Student: The target is TraE, a type IV conjugative transfer system protein from Acinetobacter baumannii: VLARSVKTIIKPSDNSGPTYILGSTSANKEYYLDFSNYVINYLFNVTPINVSKNFEKILGITCEPSFPQIQKYLSQSEAQIKREGLTSVWSSSGAFTFQEADKAITIEGTRKTYLADRLVSEKSQKIQTKFVMSKGTICLYSLNEVKDEIATQ

The starting binder is a nanobody: AVQLQASGGGFVQPGGSLRLSCAASGFTNVIFLMGWFRQAPGKEREFVSAINLRGTNTYYADSVKGRFTISRDNSKNTVYLQMNSLRAEDTATYYCAANDDIYGLGYDPWFYDYWGQGTQVTVSS

Here is the predicted structure of the unmutated complex.
Amino acid sequence: VLARSVKTIIKPSDNSGPTYILGSTSANKEYYLDFSNYVINYLFNVTPINVSKNFEKILGITCEPSFPQIQKYLSQSEAQIKREGLTSVWSSSGAFTFQEADKAITIEGTRKTYLADRLVSEKSQKIQTKFVMSKGTICLYSLNEVKDEIATQ
Amino acid sequence: AVQLQASGGGFVQPGGSLRLSCAASGFTNVIFLMGWFRQAPGKEREFVSAINLRGTNTYYADSVKGRFTISRDNSKNTVYLQMNSLRAEDTATYYCAANDDIYGLGYDPWFYDYWGQGTQVTVSS
């Protein structure tokens, strides 16, 4: 019997979604992309009512070393969303990049923020998530906005 | 282009008062947090005060509580700092700052993306 790396292939039963290919320390880009969308949707699709539960979902998949920093960031945002009565909505453009070495996904989209029914902010953003995969389990390692440096000098 | 223009600085005797203004222009989104910072020669920039979008939450450094009052007029995109009972240690260049993003709001300097050029406040006999 040859010793080989074991990979798990996950196909949706109706072929409606992507096939995942999972190893112990890596996965195909479709797996990372879907987890990136999971994180960003819970981060940016929030109201004062759902923000606490949404952010718990993000923290629930956060790697232990990153937990204090990500929790602090989310707590600050949650407090403001509740205090101001804000609603945020995210619309992905569909554009993304994947950096396999870092297991990093950068997703492009538009985030709109409302006070009651009035649109008060609209931003086009690039959000990068990085993941660690260990023993077939994925966790969120970092979450950052990517900004064009030329525009800020 | 986004600009923050601070004004209202000047020379004042101890115990006196000044009112600083900072007008924001070029923002396409509302400004969720506006604040004031100051820097004396040879010292690091320090937080003074901040105010949220609705004006319902105000934040002050311990050194200025009870003496300084922050307010804003959203129709003019302008933040104000009323400084009373001024002391020599309040002498500094005062900078206004703004953040138009709800993710990262607070009085922590790391959450301000836009900064004005500053206005000088000098408190001396």

How does it sit?

Tutor: Numbering each chain sequentially, the binder's CDR1 lies along the target strand at V120 to E122, and CDR2 meets target R83 and E84. CDR3 reaches between target helices and pairs acidic side chains with target R111, K123 and K147. These structures and every effect on binding are computed predictions, not measurements.

Student: What does the CDR3 mutation F111N do?

Tutor: Binder F111 rests against target Q76. Predicted binding is about the same, so the start remains the incumbent, our best design so far. Asparagine finds no lasting partner, suggesting that this contact contributes little.

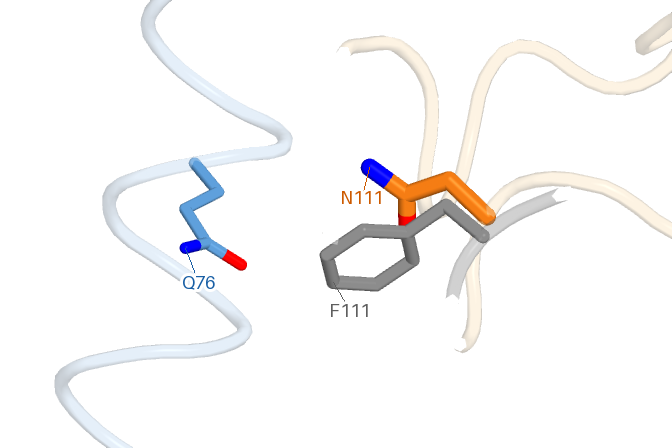
F111N beside target Q76, with the old side chain gray, the new one orange and target residues blue. These views use one predicted model apiece and draw its polar contacts as dashes; the discussion ignores those that don't recur across predictions.

Student: And N29G, in CDR1?

Tutor: Binder N29 lies against target S121 and hydrogen-bonds to the E122 backbone. The mutant's predicted binding is weaker. It cannot be placed reliably, so the loss of an anchor on that strand is only a plausible explanation.

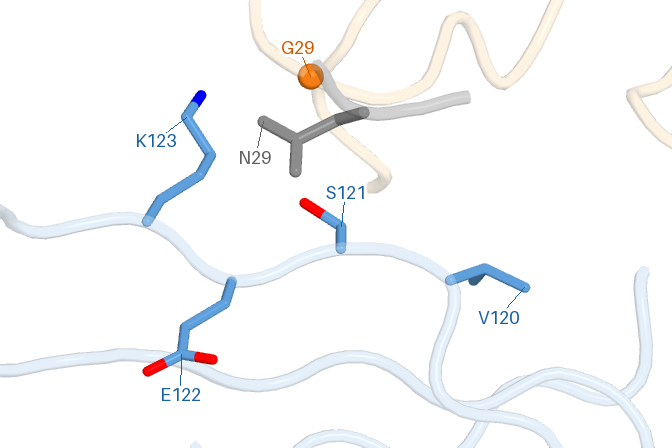
N29G beside target V120 to K123.

Student: What about N57Y, in CDR2?

Tutor: Binder N57 leans on target R83. The modelled interface holds steady. Tyrosine meets the same arginine, apparently gaining nothing from its size.

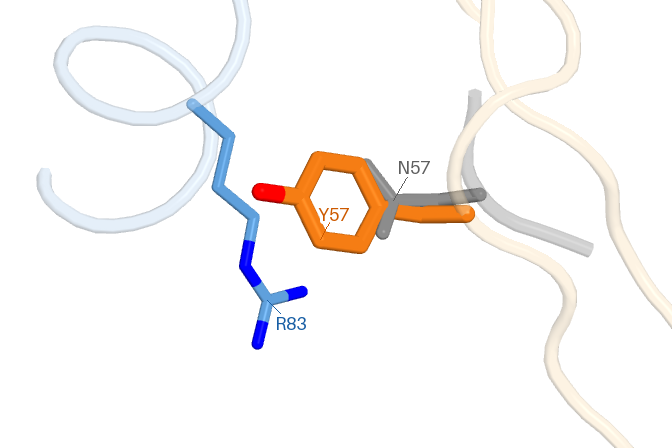
N57Y beside target R83.

Student: How does Y103F fare in CDR3?

Tutor: Binder Y103 nestles among target L43, F44, Y73, S77 and R111, and hydrogen-bonds to the L43 backbone. The modelled interface deteriorates. There is no trustworthy pose to inspect, but phenylalanine lacks only the hydroxyl, which suggests that the hydrogen bond matters.

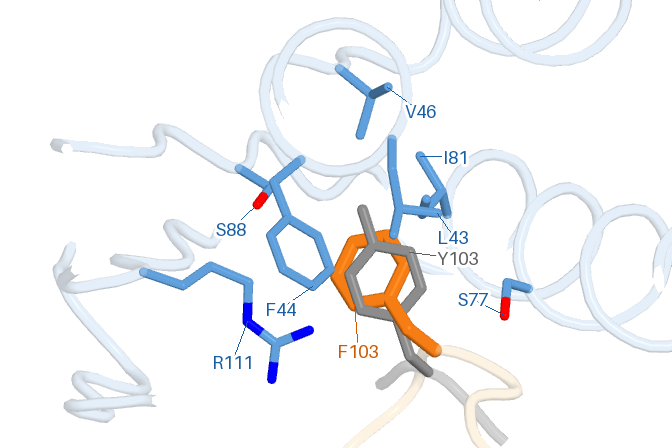
Y103F among target residues including L43, F44, S77 and R111.

Student: And G106V, further along that loop?

Tutor: Binder G106 has no stable contact with the target. Predicted binding is much stronger, and this mutant becomes the incumbent. Valine presses against target Q76 and hydrogen-bonds to it through its backbone. Binder N29 gains a bond to target S121 and binder L105 reaches target K72, while binder F32, L53 and D100 each lose a contact. Replacing flexible glycine may settle the loop against the helix.

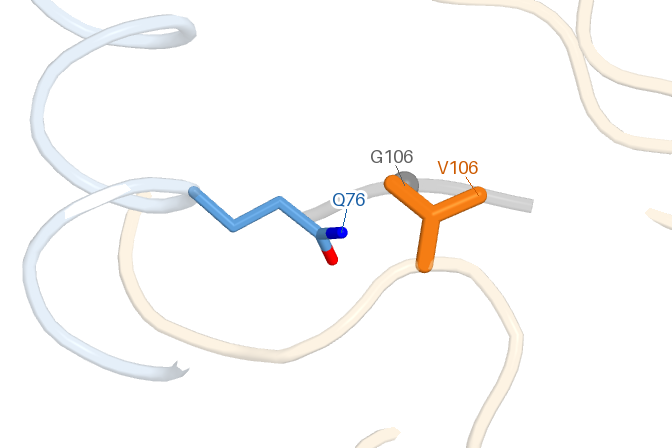
G106V beside target Q76.

Student: With V106 in place, what does R54H do in CDR2?

Tutor: Binder R54 sits against target E84 in a salt bridge and bonds to the R83 backbone. Predicted binding hardly changes, so arginine stays. Histidine hydrogen-bonds to target E84 and touches both it and L115, perhaps making up for the lost charge pair.

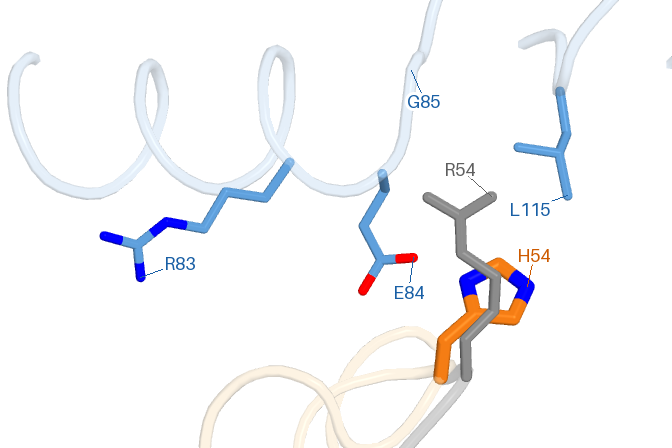
R54H near target R83, E84 and L115.

Student: What about N57S?

Tutor: Binder N57 now both touches and hydrogen-bonds to target R83. The modelled interface is about as good as before. Serine retains a hydrogen bond, so the extra packing seems dispensable.

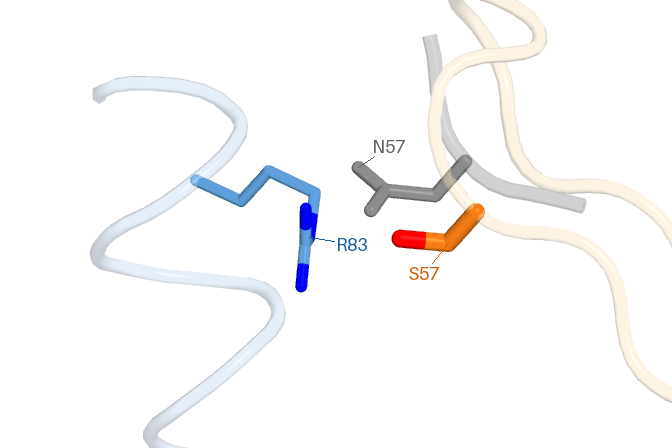
N57S beside target R83.

Student: And D100Y, in CDR3?

Tutor: Binder D100 forms a salt bridge with target K123. Predicted binding becomes much weaker. Tyrosine only grazes target S121, and binder N29, R54 and I102 each lose a contact. A bulky neutral ring is probably a poor substitute for a carboxylate facing lysine.

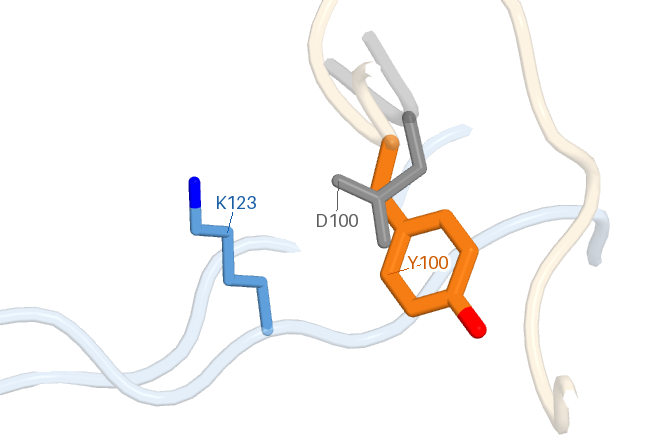
D100Y beside target K123.

Student: What happens with Y107E in the same loop?

Tutor: Binder Y107 just brushes target Q76. Predicted binding stays level, and the mutation is not kept. Glutamate does form a salt bridge with target K72, but the cost of shedding water may cancel the benefit.

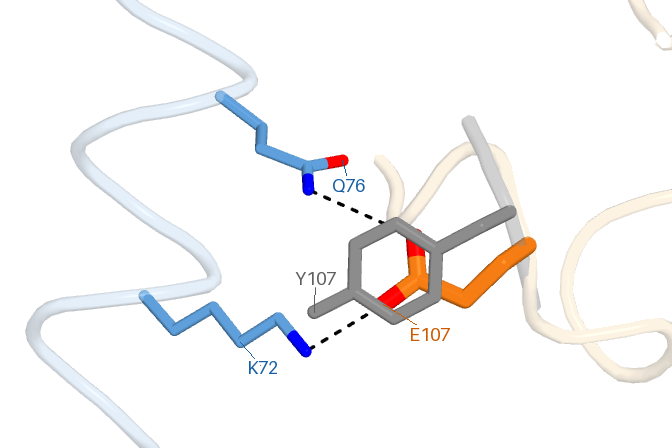
Y107E near target K72 and Q76.

Student: And nearby L105R?

Tutor: Binder L105 lies across K72, Y73 and Q76 on a target helix. The modelled interface deteriorates sharply. Arginine scarcely reaches Q76, binder V106 loses its bond to that residue, and binder R54 and F111 lose contacts too. This patch probably favors a nonpolar side chain, and target K72 may repel the added charge.

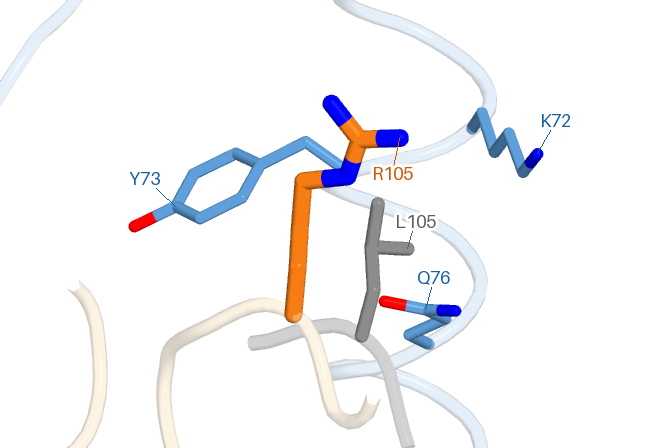
L105R against target K72, Y73 and Q76.

Student: How does V106P compare with the incumbent?

Tutor: Binder V106 meets target Q76 through packing and a backbone hydrogen bond. Predicted binding is similar, so valine stays. Proline keeps the packing without the bond, while several polar contacts shift elsewhere. Both residues restrict the backbone and touch Q76, which may matter more than the bond itself.

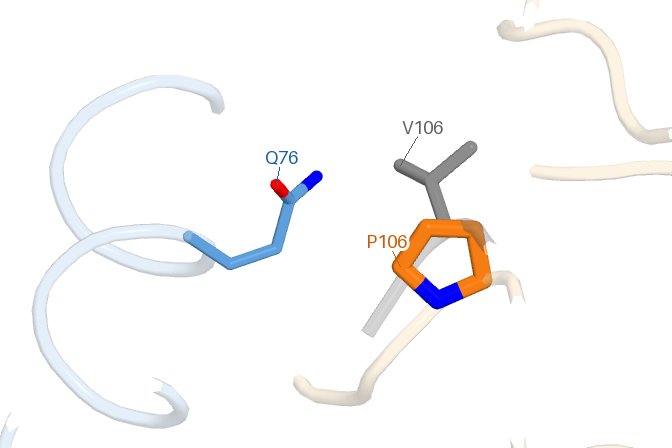
V106P beside target Q76.

Student: What about Y59E, in CDR2?

Tutor: Binder Y59 hydrogen-bonds to target R83. The modelled interface neither improves nor deteriorates appreciably. Glutamate makes no persistent contact despite the nearby positive charge, so the original bond looks expendable.

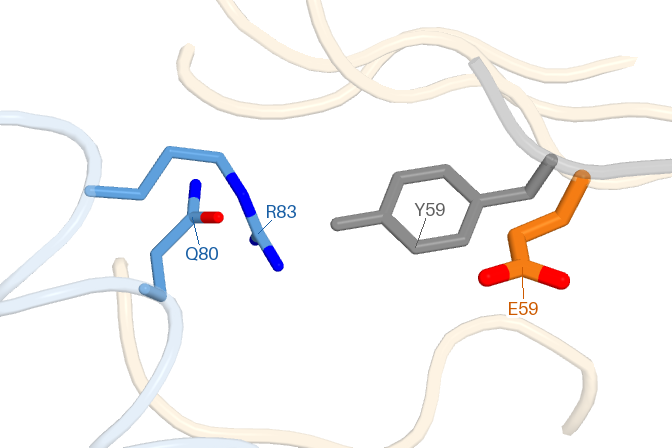
Y59E near target Q80 and R83.

Student: And Y103W?

Tutor: Binder Y103 still bonds to the target L43 backbone, in a pocket that now includes I81. Predicted binding is far weaker. Tryptophan also reaches target V46 and F55, but the hydrogen bond disappears and binder I102 leaves target T113. Phenylalanine lacks the hydroxyl too, so the pocket seems to reward a precisely placed polar group more than extra surface.

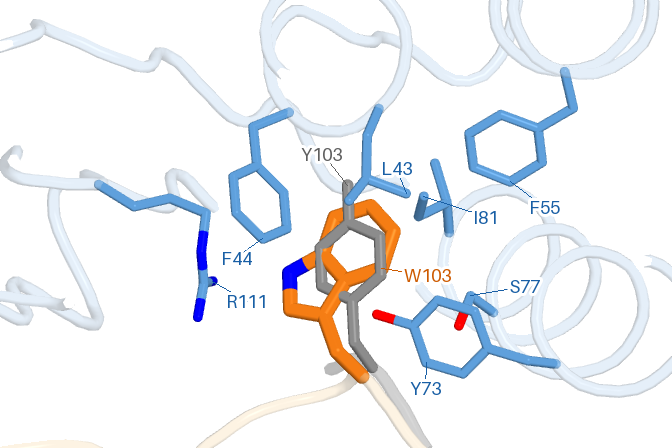
Y103W among target residues including L43, F44, F55 and Y73.

Student: What does N29M do?

Tutor: In the incumbent, binder N29 hydrogen-bonds to target S121 and the E122 backbone. There is a large deterioration in the modelled interface. Methionine holds no steady contact. Like glycine, it has no side-chain amide, which is likely what this strand needs.

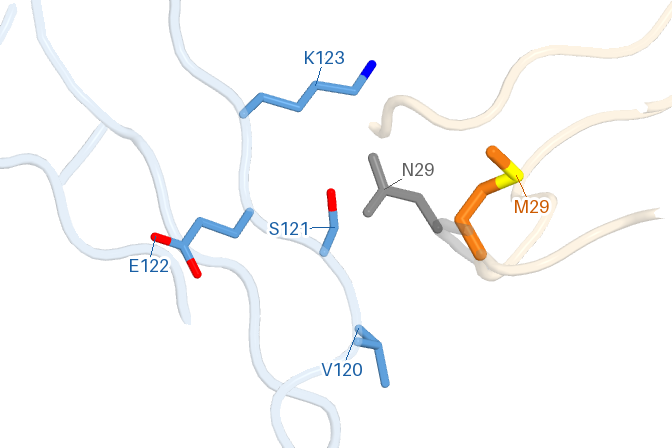
N29M beside target V120 to K123.

Student: And I102P, in CDR3?

Tutor: Binder I102 contacts target I81, L86 and T113. The modelled interface improves, making this mutant the incumbent. Proline touches only L86. Binder D100 gains a backbone bond to target S121, target K123 trades its salt bridge with binder D101 for one with D113, and binder R54 loses its bond to target R83. The contacts alone do not explain the gain, though proline may stiffen a useful loop shape.

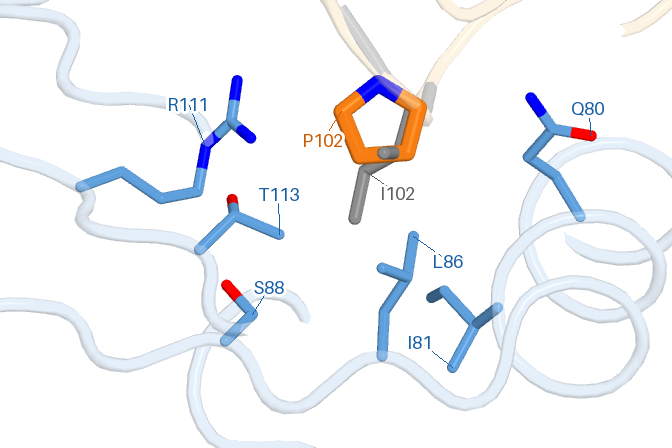
I102P among target residues including I81, L86 and T113.

Student: What about D101S next door?

Tutor: Binder D101 forms a salt bridge with target R111 and touches K123, but sits near the target's negatively charged E145. Predicted binding is stronger, so this mutation is carried forward too. Serine hydrogen-bonds to R111, plausibly keeping a polar link while easing repulsion, although binder D113 now lies near E145.

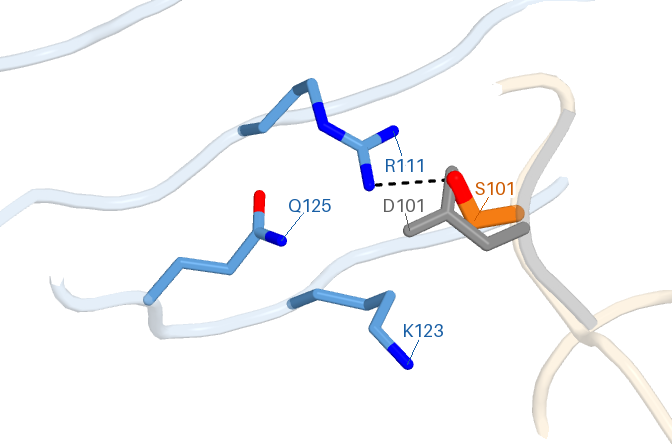
D101S near target R111, K123 and Q125.

Student: And N57S on this incumbent?

Tutor: Binder N57 still touches and hydrogen-bonds to target R83. Again predicted binding is essentially unchanged, and asparagine stays. Serine preserves the bond. Given the tyrosine result as well, this position appears tolerant.

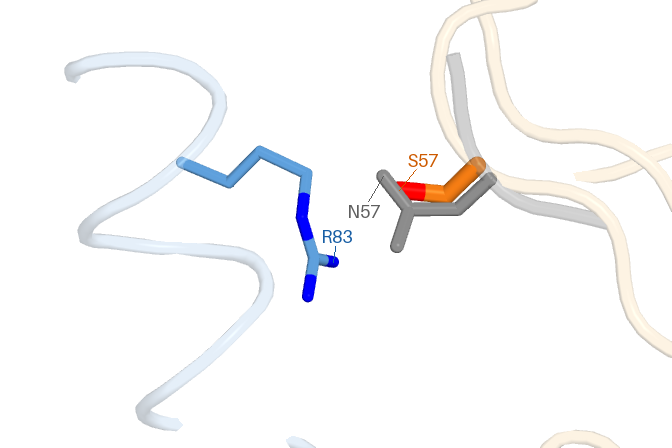
N57S beside target R83.

Student: Which design ranks best overall?

Tutor: The one carrying G106V, I102P and D101S, with a confidently modelled interface and much stronger predicted binding than the start: AVQLQASGGGFVQPGGSLRLSCAASGFTNVIFLMGWFRQAPGKEREFVSAINLRGTNTYYADSVKGRFTISRDNSKNTVYLQMNSLRAEDTATYYCAANDSPYGLVYDPWFYDYWGQGTQVTVSS

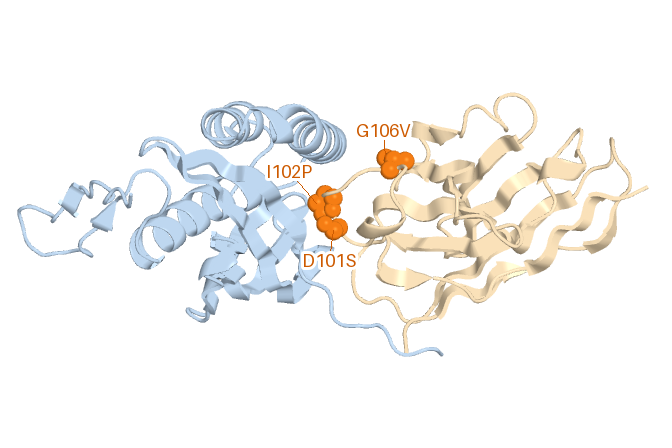
The final complex, with the target pale blue, the binder pale orange and the side chains that differ from the start as orange spheres.

Student: So what does this target want from a binder?

Tutor: The predictions favor four anchors on the binder: the N29 amide against the target strand at S121 and E122, the D100 carboxylate facing target K123, the Y103 ring and hydroxyl in the pocket at target L43, and nonpolar L105 on the helix at target K72 to Q76. Around them, they favor proline at binder position 102, valine or proline over glycine at 106, and small, neutral serine over aspartate at 101.

Binder positions 54, 57, 59, 107 and 111 tolerate the substitutions tried, without predicted gain. The changes to avoid, on these predictions, are removing an anchor's polar group, trading it for bulk, or putting a positive charge at 105.